Client: The target is a pentapeptide repeat-containing protein from Bacteroidota: MDFTFEHCALQLSSFRTLNLKKTRFLNCKLNEVDFTKTDLTASVFEKCDLEGATFEHTILEKVDFTTAFNFNIDPEINRLKNAAFTLKELPKLLRKYQLQIKD

The starting nanobody is: EVQLVESGGGLVQPGGSLRLSCAASGGTFSTGGMGWFRQAPGKEREFVAAIDLSGGGTAYADSVKGRFTISADNSKNTAYLQMNSLKPEDTAVYYCAKSNRRGSNDWGQGTLVTVSS

In silico complex, binder last:
């Protein structure tokens, strides 16, 4: 679809099963958005709020999450090859394990 | 760059229907996406619906799912939004947008939809 969503309110929207390769989300509210089985290969989430967004069986290869926030992505059920994260946010990929993380 | 002109807005009673059109000119309508957005007074712009022009896949905001249908006719370079079971909260200026080759969208001027008794 390669669409660009800029400064958009997208809360609670559904993109289930869609081809969203190279889609750009710039400064968007993506709270509780459904990306189940969505192909987001090489998409961008620039400064996007992903709180409550669903990523289940989602293709997230080459996605840049380095400026996205509040995401909860389970790496066991999503494809993350070459996805980018900051080191600070990396523990959020392990949230389901309730780890103690020490400096 | 594509020029987009919306039409079909107007005043309708709750429970009524409207069909919006978005005609594209001045560019290529072969690929990418088209979508509808709306903005009510005092609110931020809200996503309504989008269609993938090559594969026909569609996406909808939760608030319109089951009531609105997006479609496209590539031979006429036109996208449509069929709006059924309209509610007062659907009152807004509706804008269409088309993805472009520069990684952004071209935007229409908007068409007003008012749902009121």
């Amino acid at each position: 679809m390669d669409f660009t969503f800029e400064h958009c309110a997208l809360q609670l929207s559904s993109f289930r099963t869609l081809n969203l390769k190279k889609t750009r989300f710039l400064n968007c509210k993506l709270n509780e958005v459904d990306f189940t089985k969505t192909d987001l290969t090489a998409s961008v989430f620039e400064k996007c709020d992903l709180e409550g967004a669903t990523f289940e069986h989602t293709i997230l290869e080459k996605v840049d999450f380095t400026t996205a926030f509040n995401f909860n992505i389970d790496p066991e059920i999503n494809r993350l090859k070459n996805a980018a994260f900051t080191l600070k946010e990396l523990p959020k990929l392990l949230r389901k394990y309730q780890l103690q993380i020490k400096d | 760059e594509v020029q987009l002109v919306e039409s079909g807005g107007g005043l309708v009673q709750p429970g009524g229907s409207l069909r919006l059109s978005c005609a594209a000119s001045g560019g290529t309508f072969s690929t990418g996406g088209m979508g509808w957005f709306r903005q009510a007074p005092g609110k931020e712009r809200e996503f309504v619906a989008a269609i993938d022009l090559s594969g026909g896949g569609t996406a909808y905001a939760d608030s319109v799912k089951g009531r609105f249908t997006i479609s496209a006719d590539n031979s006429k370079n036109t996208a449509y939004l069929q709006m059924n079971s309209l509610k007062p909260e659907d009152t807004a200026v509706y804008y269409c947008a088309k993805s472009n080759r520069r990684g952004s969208n071209d935007w229409g001027q908007g068409t007003l939809v008012t749902v009121s008794s």

Consultant: Every structure and binding effect discussed here is inferred by computation rather than measured.

Client: Numbering sequentially along each chain, the first trial is G57N, in the binder's CDR2. What happens?

Consultant: Computed binding goes down. G57 only grazes target M1 and L18, and with asparagine there the complex has no reliable pose. The loop may need glycine's small size or backbone freedom, though the contacts cannot settle that. The starting sequence remains the working design.

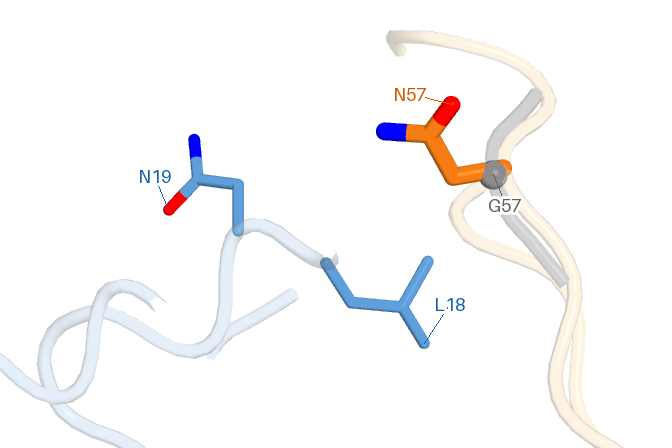
G57N overlaid on the earlier pose, with the old side chain in gray, the new one in orange, and target L18 and N19 in blue. Each close-up shows one of several predicted models, with close polar atoms joined by dashes; only those that persist from model to model count as bonds in the text.

Client: What about G33W, in CDR1?

Consultant: It is a predicted loss, so G33 stays. The glycine lies just within reach of target M1, D2 and F3, while the tryptophan variant cannot be placed with confidence. The large indole ring probably has too little room against the target's N-terminus.

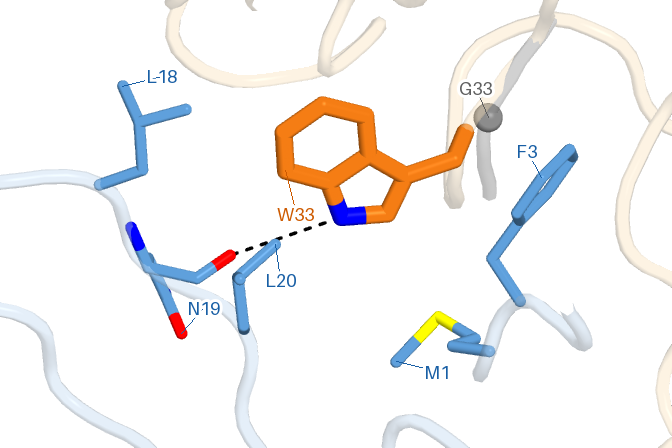
G33W with target M1, F3, L18, N19 and L20.

Client: How does N105V, in CDR3, fare?

Consultant: Predicted binding is much weaker, and N105 is kept. The asparagine rests against target F3 and T4 and hydrogen-bonds to the backbone of T4, in a strand. Valine's side chain cannot make that bond, which may be why no dependable pose emerges.

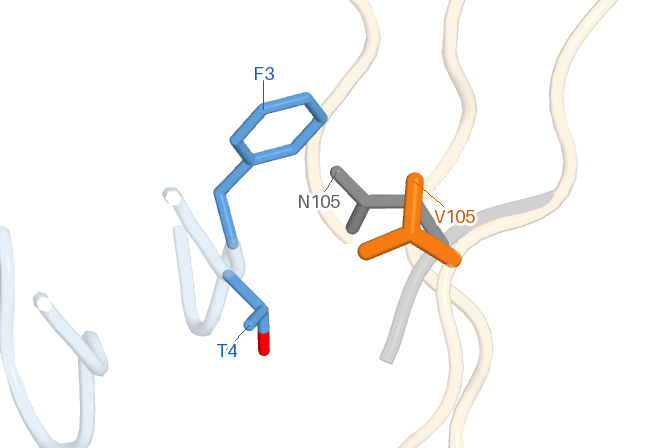
N105V overlaid on the earlier pose, beside target F3 and T4.

Client: And N105T at the same position?

Consultant: This variant is predicted to bind more weakly than the working design and is set aside. Its pose is also uncertain. Threonine can form hydrogen bonds, but its short, branched side chain may not reach the target's T4 backbone as asparagine's amide does. Polarity alone seems insufficient.

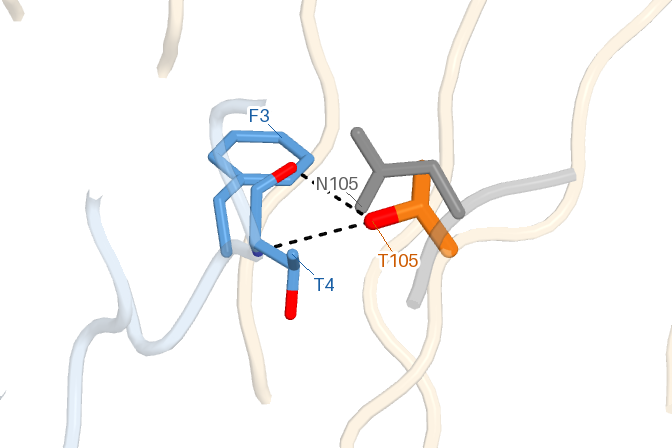
N105T beside target F3 and T4.

Client: What does R101G do in CDR3?

Consultant: Computed binding goes up, and R101G enters the working design. The arginine has no consistent contact with the target, and the glycine only brushes target D2, so the contacts don't explain the gain. One possibility is that glycine lets the loop settle more easily.

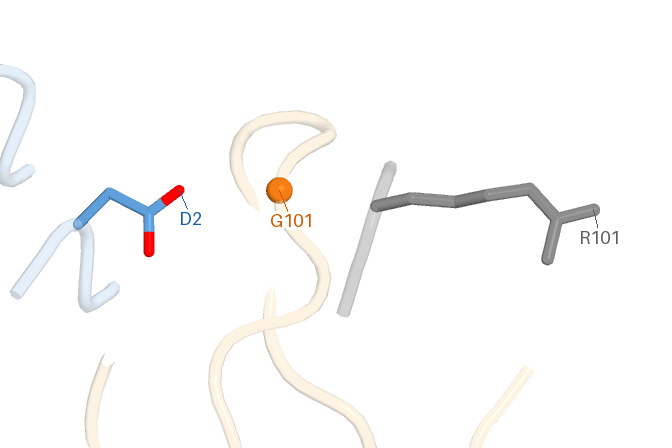
R101G near target D2.

Client: The next trial is A50M, in CDR2. What is the result?

Consultant: It brings a large predicted gain. Alanine scarcely reaches target M1 and F3, whereas methionine nestles among M1, F3, F5, F15, L18 and L20. A larger nonpolar side chain probably fills space that alanine leaves empty against this hydrophobic patch. Elsewhere, binder G33 gains a backbone-to-backbone hydrogen bond with target M1, and binder S99 loses a hydrogen bond to target D2. The working design now carries A50M+R101G.

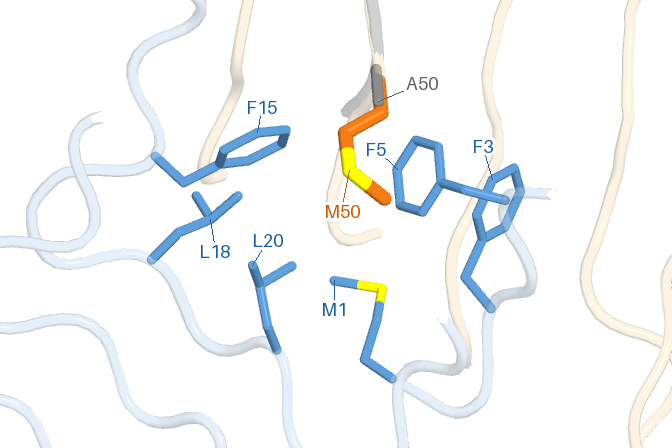
A50M among target M1, F3, F5, F15, L18 and L20.

Client: On that background, what comes of N105Y?

Consultant: Computed binding goes down sharply, so N105 stays. Where asparagine contacts target F3 and T4 and bonds to the T4 backbone, tyrosine yields no trustworthy pose. Its hydroxyl sits at the far end of a bulky ring, probably out of position to stand in for the amide.

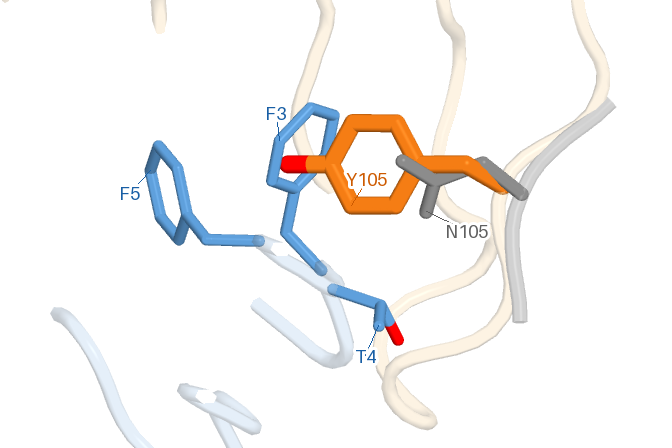
N105Y overlaid on the earlier pose, with target F3, T4 and F5.

Client: And if the replacement is N105L?

Consultant: That is a large predicted loss, and it is dropped. Leucine is close to asparagine in size and still lies against target F3 and T4, but the hydrogen bond to the T4 backbone is gone, as is the bond between binder G33 and target M1. Together with the other replacements here, this suggests that packing cannot substitute for a well-placed amide.

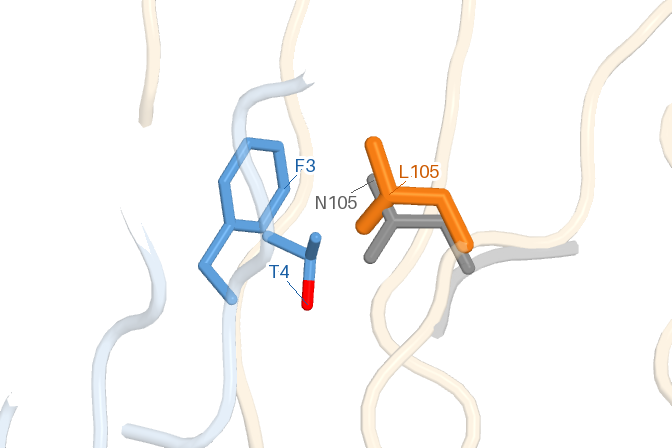
N105L beside target F3 and T4.

Client: What happens with G103Q, also in CDR3?

Consultant: Predicted binding is about the same. G103 uses its backbone to hydrogen-bond with target T4 and R24. Glutamine preserves those bonds and adds contact with R24, while binder M50 loses its packing against target F15. The position can evidently accept a side chain, but the working design keeps glycine.

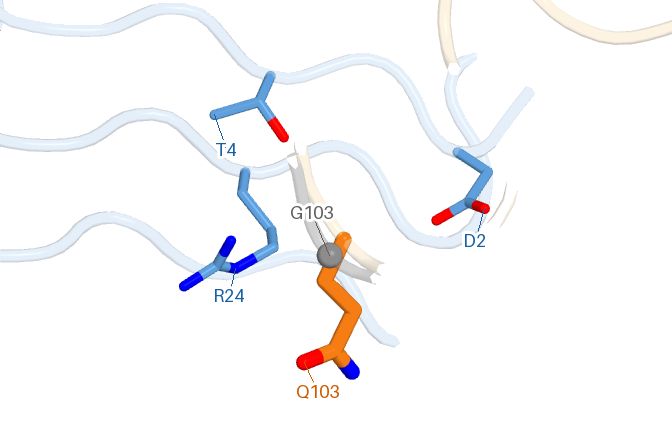
G103Q with target D2, T4 and R24.

Client: Back in CDR1, how does G33A compare?

Consultant: Computed binding holds roughly steady, and G33 remains. Glycine's backbone hydrogen bond with target M1 gives way to alanine's packing against M1 and F3, so that bond appears replaceable. Set beside G33W, this suggests room for a methyl group but not for a large ring.

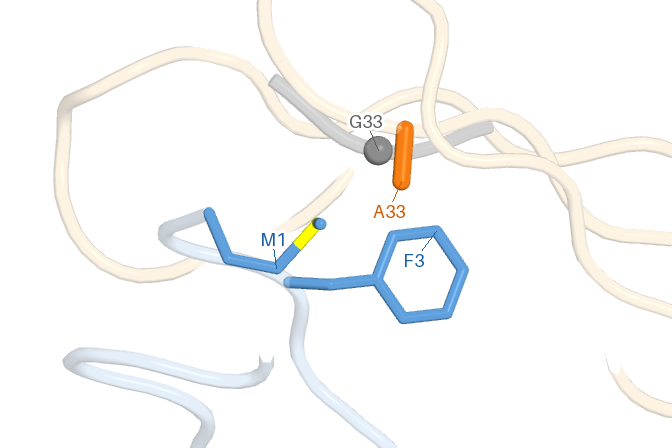
G33A beside target M1 and F3.

Client: What is the effect of A59Y, in CDR2?

Consultant: The variant is predicted to bind far more weakly, so A59 is retained. Alanine sits against target F15. Tyrosine reaches L18 as well, and binder S99 gains a hydrogen bond to the target's D2 backbone. However, the binder's framework gives up contacts: E44 no longer packs against target A9, and F47 loses both its backbone hydrogen bond with A9 and its packing against target S13. The ring may lever the framework away, costing more than it adds locally.

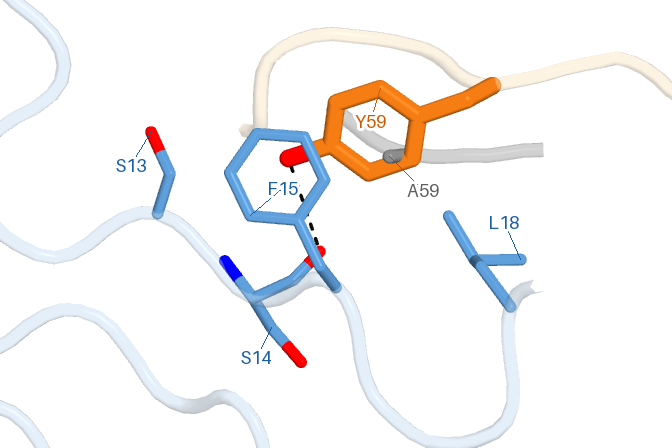
A59Y with target S13, S14, F15 and L18.

Client: And next door, T58A?

Consultant: There is essentially no predicted change, and T58 stays. Threonine and alanine both make only glancing contact with target L18, so this side chain probably contributes little to the interface.

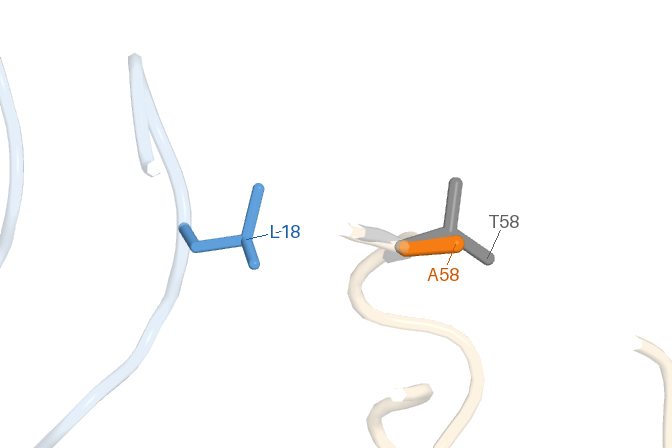
T58A near target L18.

Client: What does M50V do to the working design?

Consultant: It leaves computed binding about level. Valine keeps methionine's packing against target M1, F3 and F5, but not against F15, L18 and L20. This suggests that covering the target's N-terminal hydrophobic residues supplies most of the advantage over alanine, and that the longer reach is optional. M50 is carried forward.

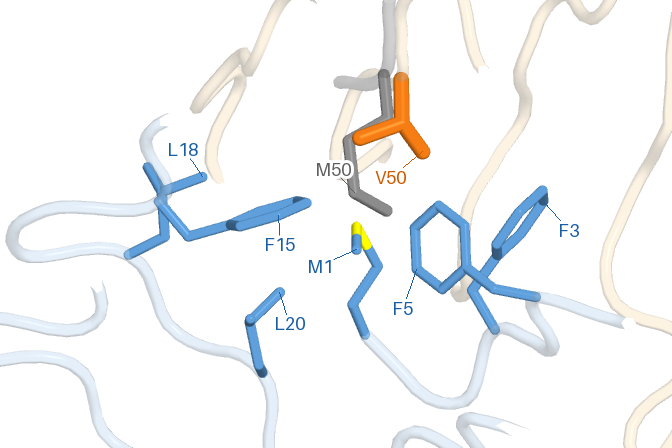
M50V with target M1, F3, F5, F15, L18 and L20.

Client: Returning to CDR3, how does G103L fare?

Consultant: Predicted binding is much weaker, and glycine is kept. Leucine leans against target T4, but the backbone hydrogen bonds to T4 and R24 disappear, along with the bond from binder G33 to target M1. Since glutamine is tolerated, size alone is an unlikely cause. A branched, nonpolar side chain may fit poorly by these polar residues and displace the loop.

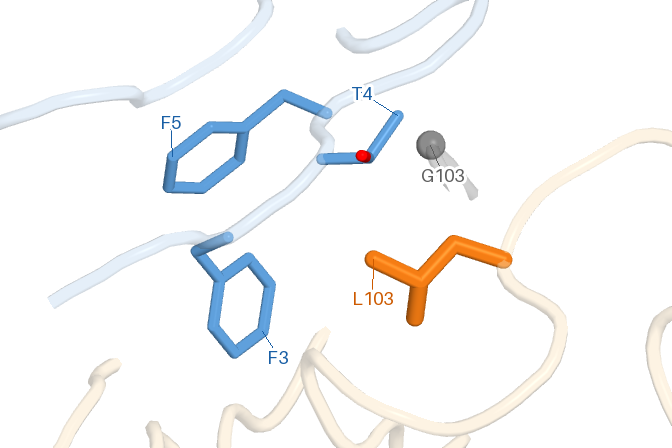
G103L with target F3, T4 and F5, the earlier binder overlaid on the new pose.

Client: What about K98M, in the same loop?

Consultant: Computed binding hardly moves, and K98 remains. Lysine and methionine alike only skim target F3, so the positive charge seems unimportant to the interface. Binder S99 picks up a hydrogen bond to the target's D2 backbone, without an evident net benefit.

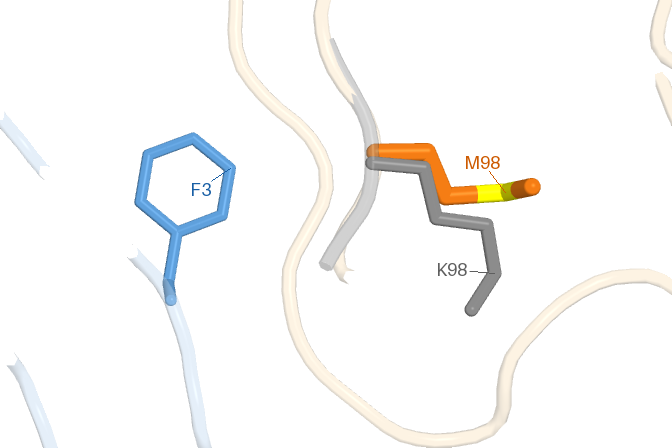
K98M near target F3.

Client: And the neighbouring replacement, A97Y?

Consultant: The predicted loss is large, so A97 stays. Both alanine and tyrosine contact target F3, but with tyrosine the binder's framework residue F37 loses its own packing against F3, and binder G33 loses its bond with target M1. The added ring probably crowds the space in which F3 sits.

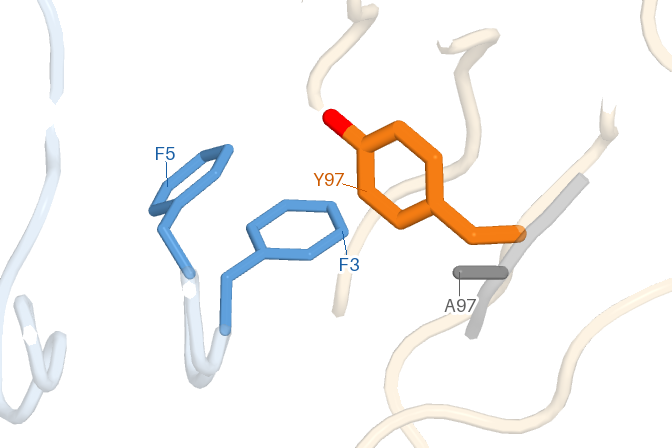
A97Y beside target F3 and F5.

Client: How does the trial of G103I turn out?

Consultant: Computed binding goes down steeply, and the replacement is discarded. The binder adopts a different pose, in which isoleucine meets target C8 and the backbone bonds to T4 and R24 are absent. As with leucine, a branched hydrophobic residue seems incompatible with the loop's original seating.

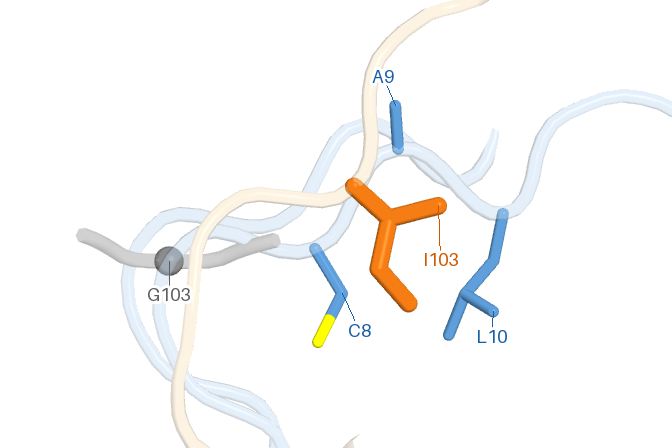
G103I with target C8, A9 and L10, the earlier binder overlaid on the new pose.

Client: What happens with G35D, in CDR1?

Consultant: It is predicted to bind much more weakly, so G35 is kept. Glycine lightly touches target F3, and the aspartate variant has no reliable pose. A carboxylate would be costly to bury beside that aromatic ring, though this trial cannot separate the effect of charge from that of added size.

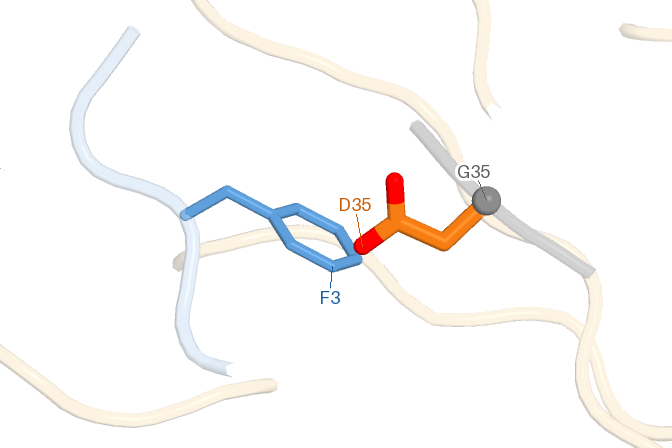
G35D overlaid on the earlier pose, beside target F3.

Client: Which design is best overall?

Consultant: The one carrying A50M+R101G, which has a confidently modelled interface and is predicted to bind far more tightly than the start. Its sequence is: EVQLVESGGGLVQPGGSLRLSCAASGGTFSTGGMGWFRQAPGKEREFVAMIDLSGGGTAYADSVKGRFTISADNSKNTAYLQMNSLKPEDTAVYYCAKSNGRGSNDWGQGTLVTVSS

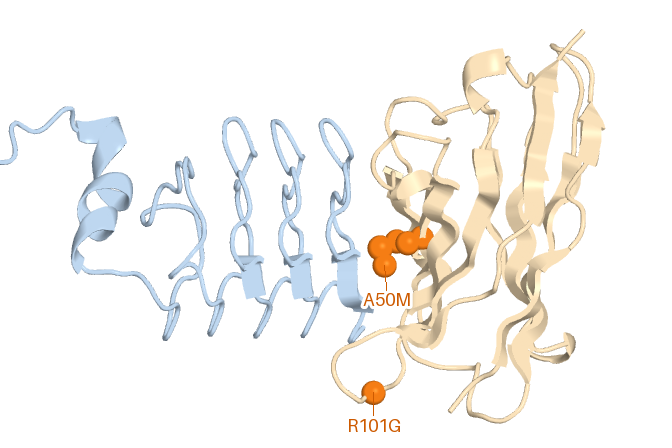
The final complex, with the target in pale blue, the binder in pale orange, and the A50M and R101G replacements as orange spheres.

Client: What does this target want from a binder?

Consultant: The predictions favor a close hydrophobic fit around target M1, F3, F5 and F15. Binder position 50 does best with a nonpolar side chain larger than alanine, methionine and valine serving about equally. Around it, small residues are preferred: glycine or alanine at 33, glycine at 35 and 57, and alanine at 59 and 97.

In CDR3, they favor hydrogen bonds to the target's strands: asparagine at 105 for the T4 backbone, and glycine or glutamine at 103, whose backbone can bond with T4 and R24. Glycine is also preferred to arginine at 101, for reasons the contacts leave open.

The binder's framework supplies much of the remaining modelled interface, although no trial tests it. F37 and F47 lie against the target's aromatic residues, R45 and F47 make backbone hydrogen bonds with target A9, and E44 forms a salt bridge with target K29.

The predictions argue against large rings at binder positions 33, 59 and 97, aspartate at 35, asparagine at 57, branched hydrophobic residues at 103, and giving up the amide at 105. They favor added bulk where it appears to fill a gap while leaving the framework contacts and the hydrogen bonds to target T4 in place.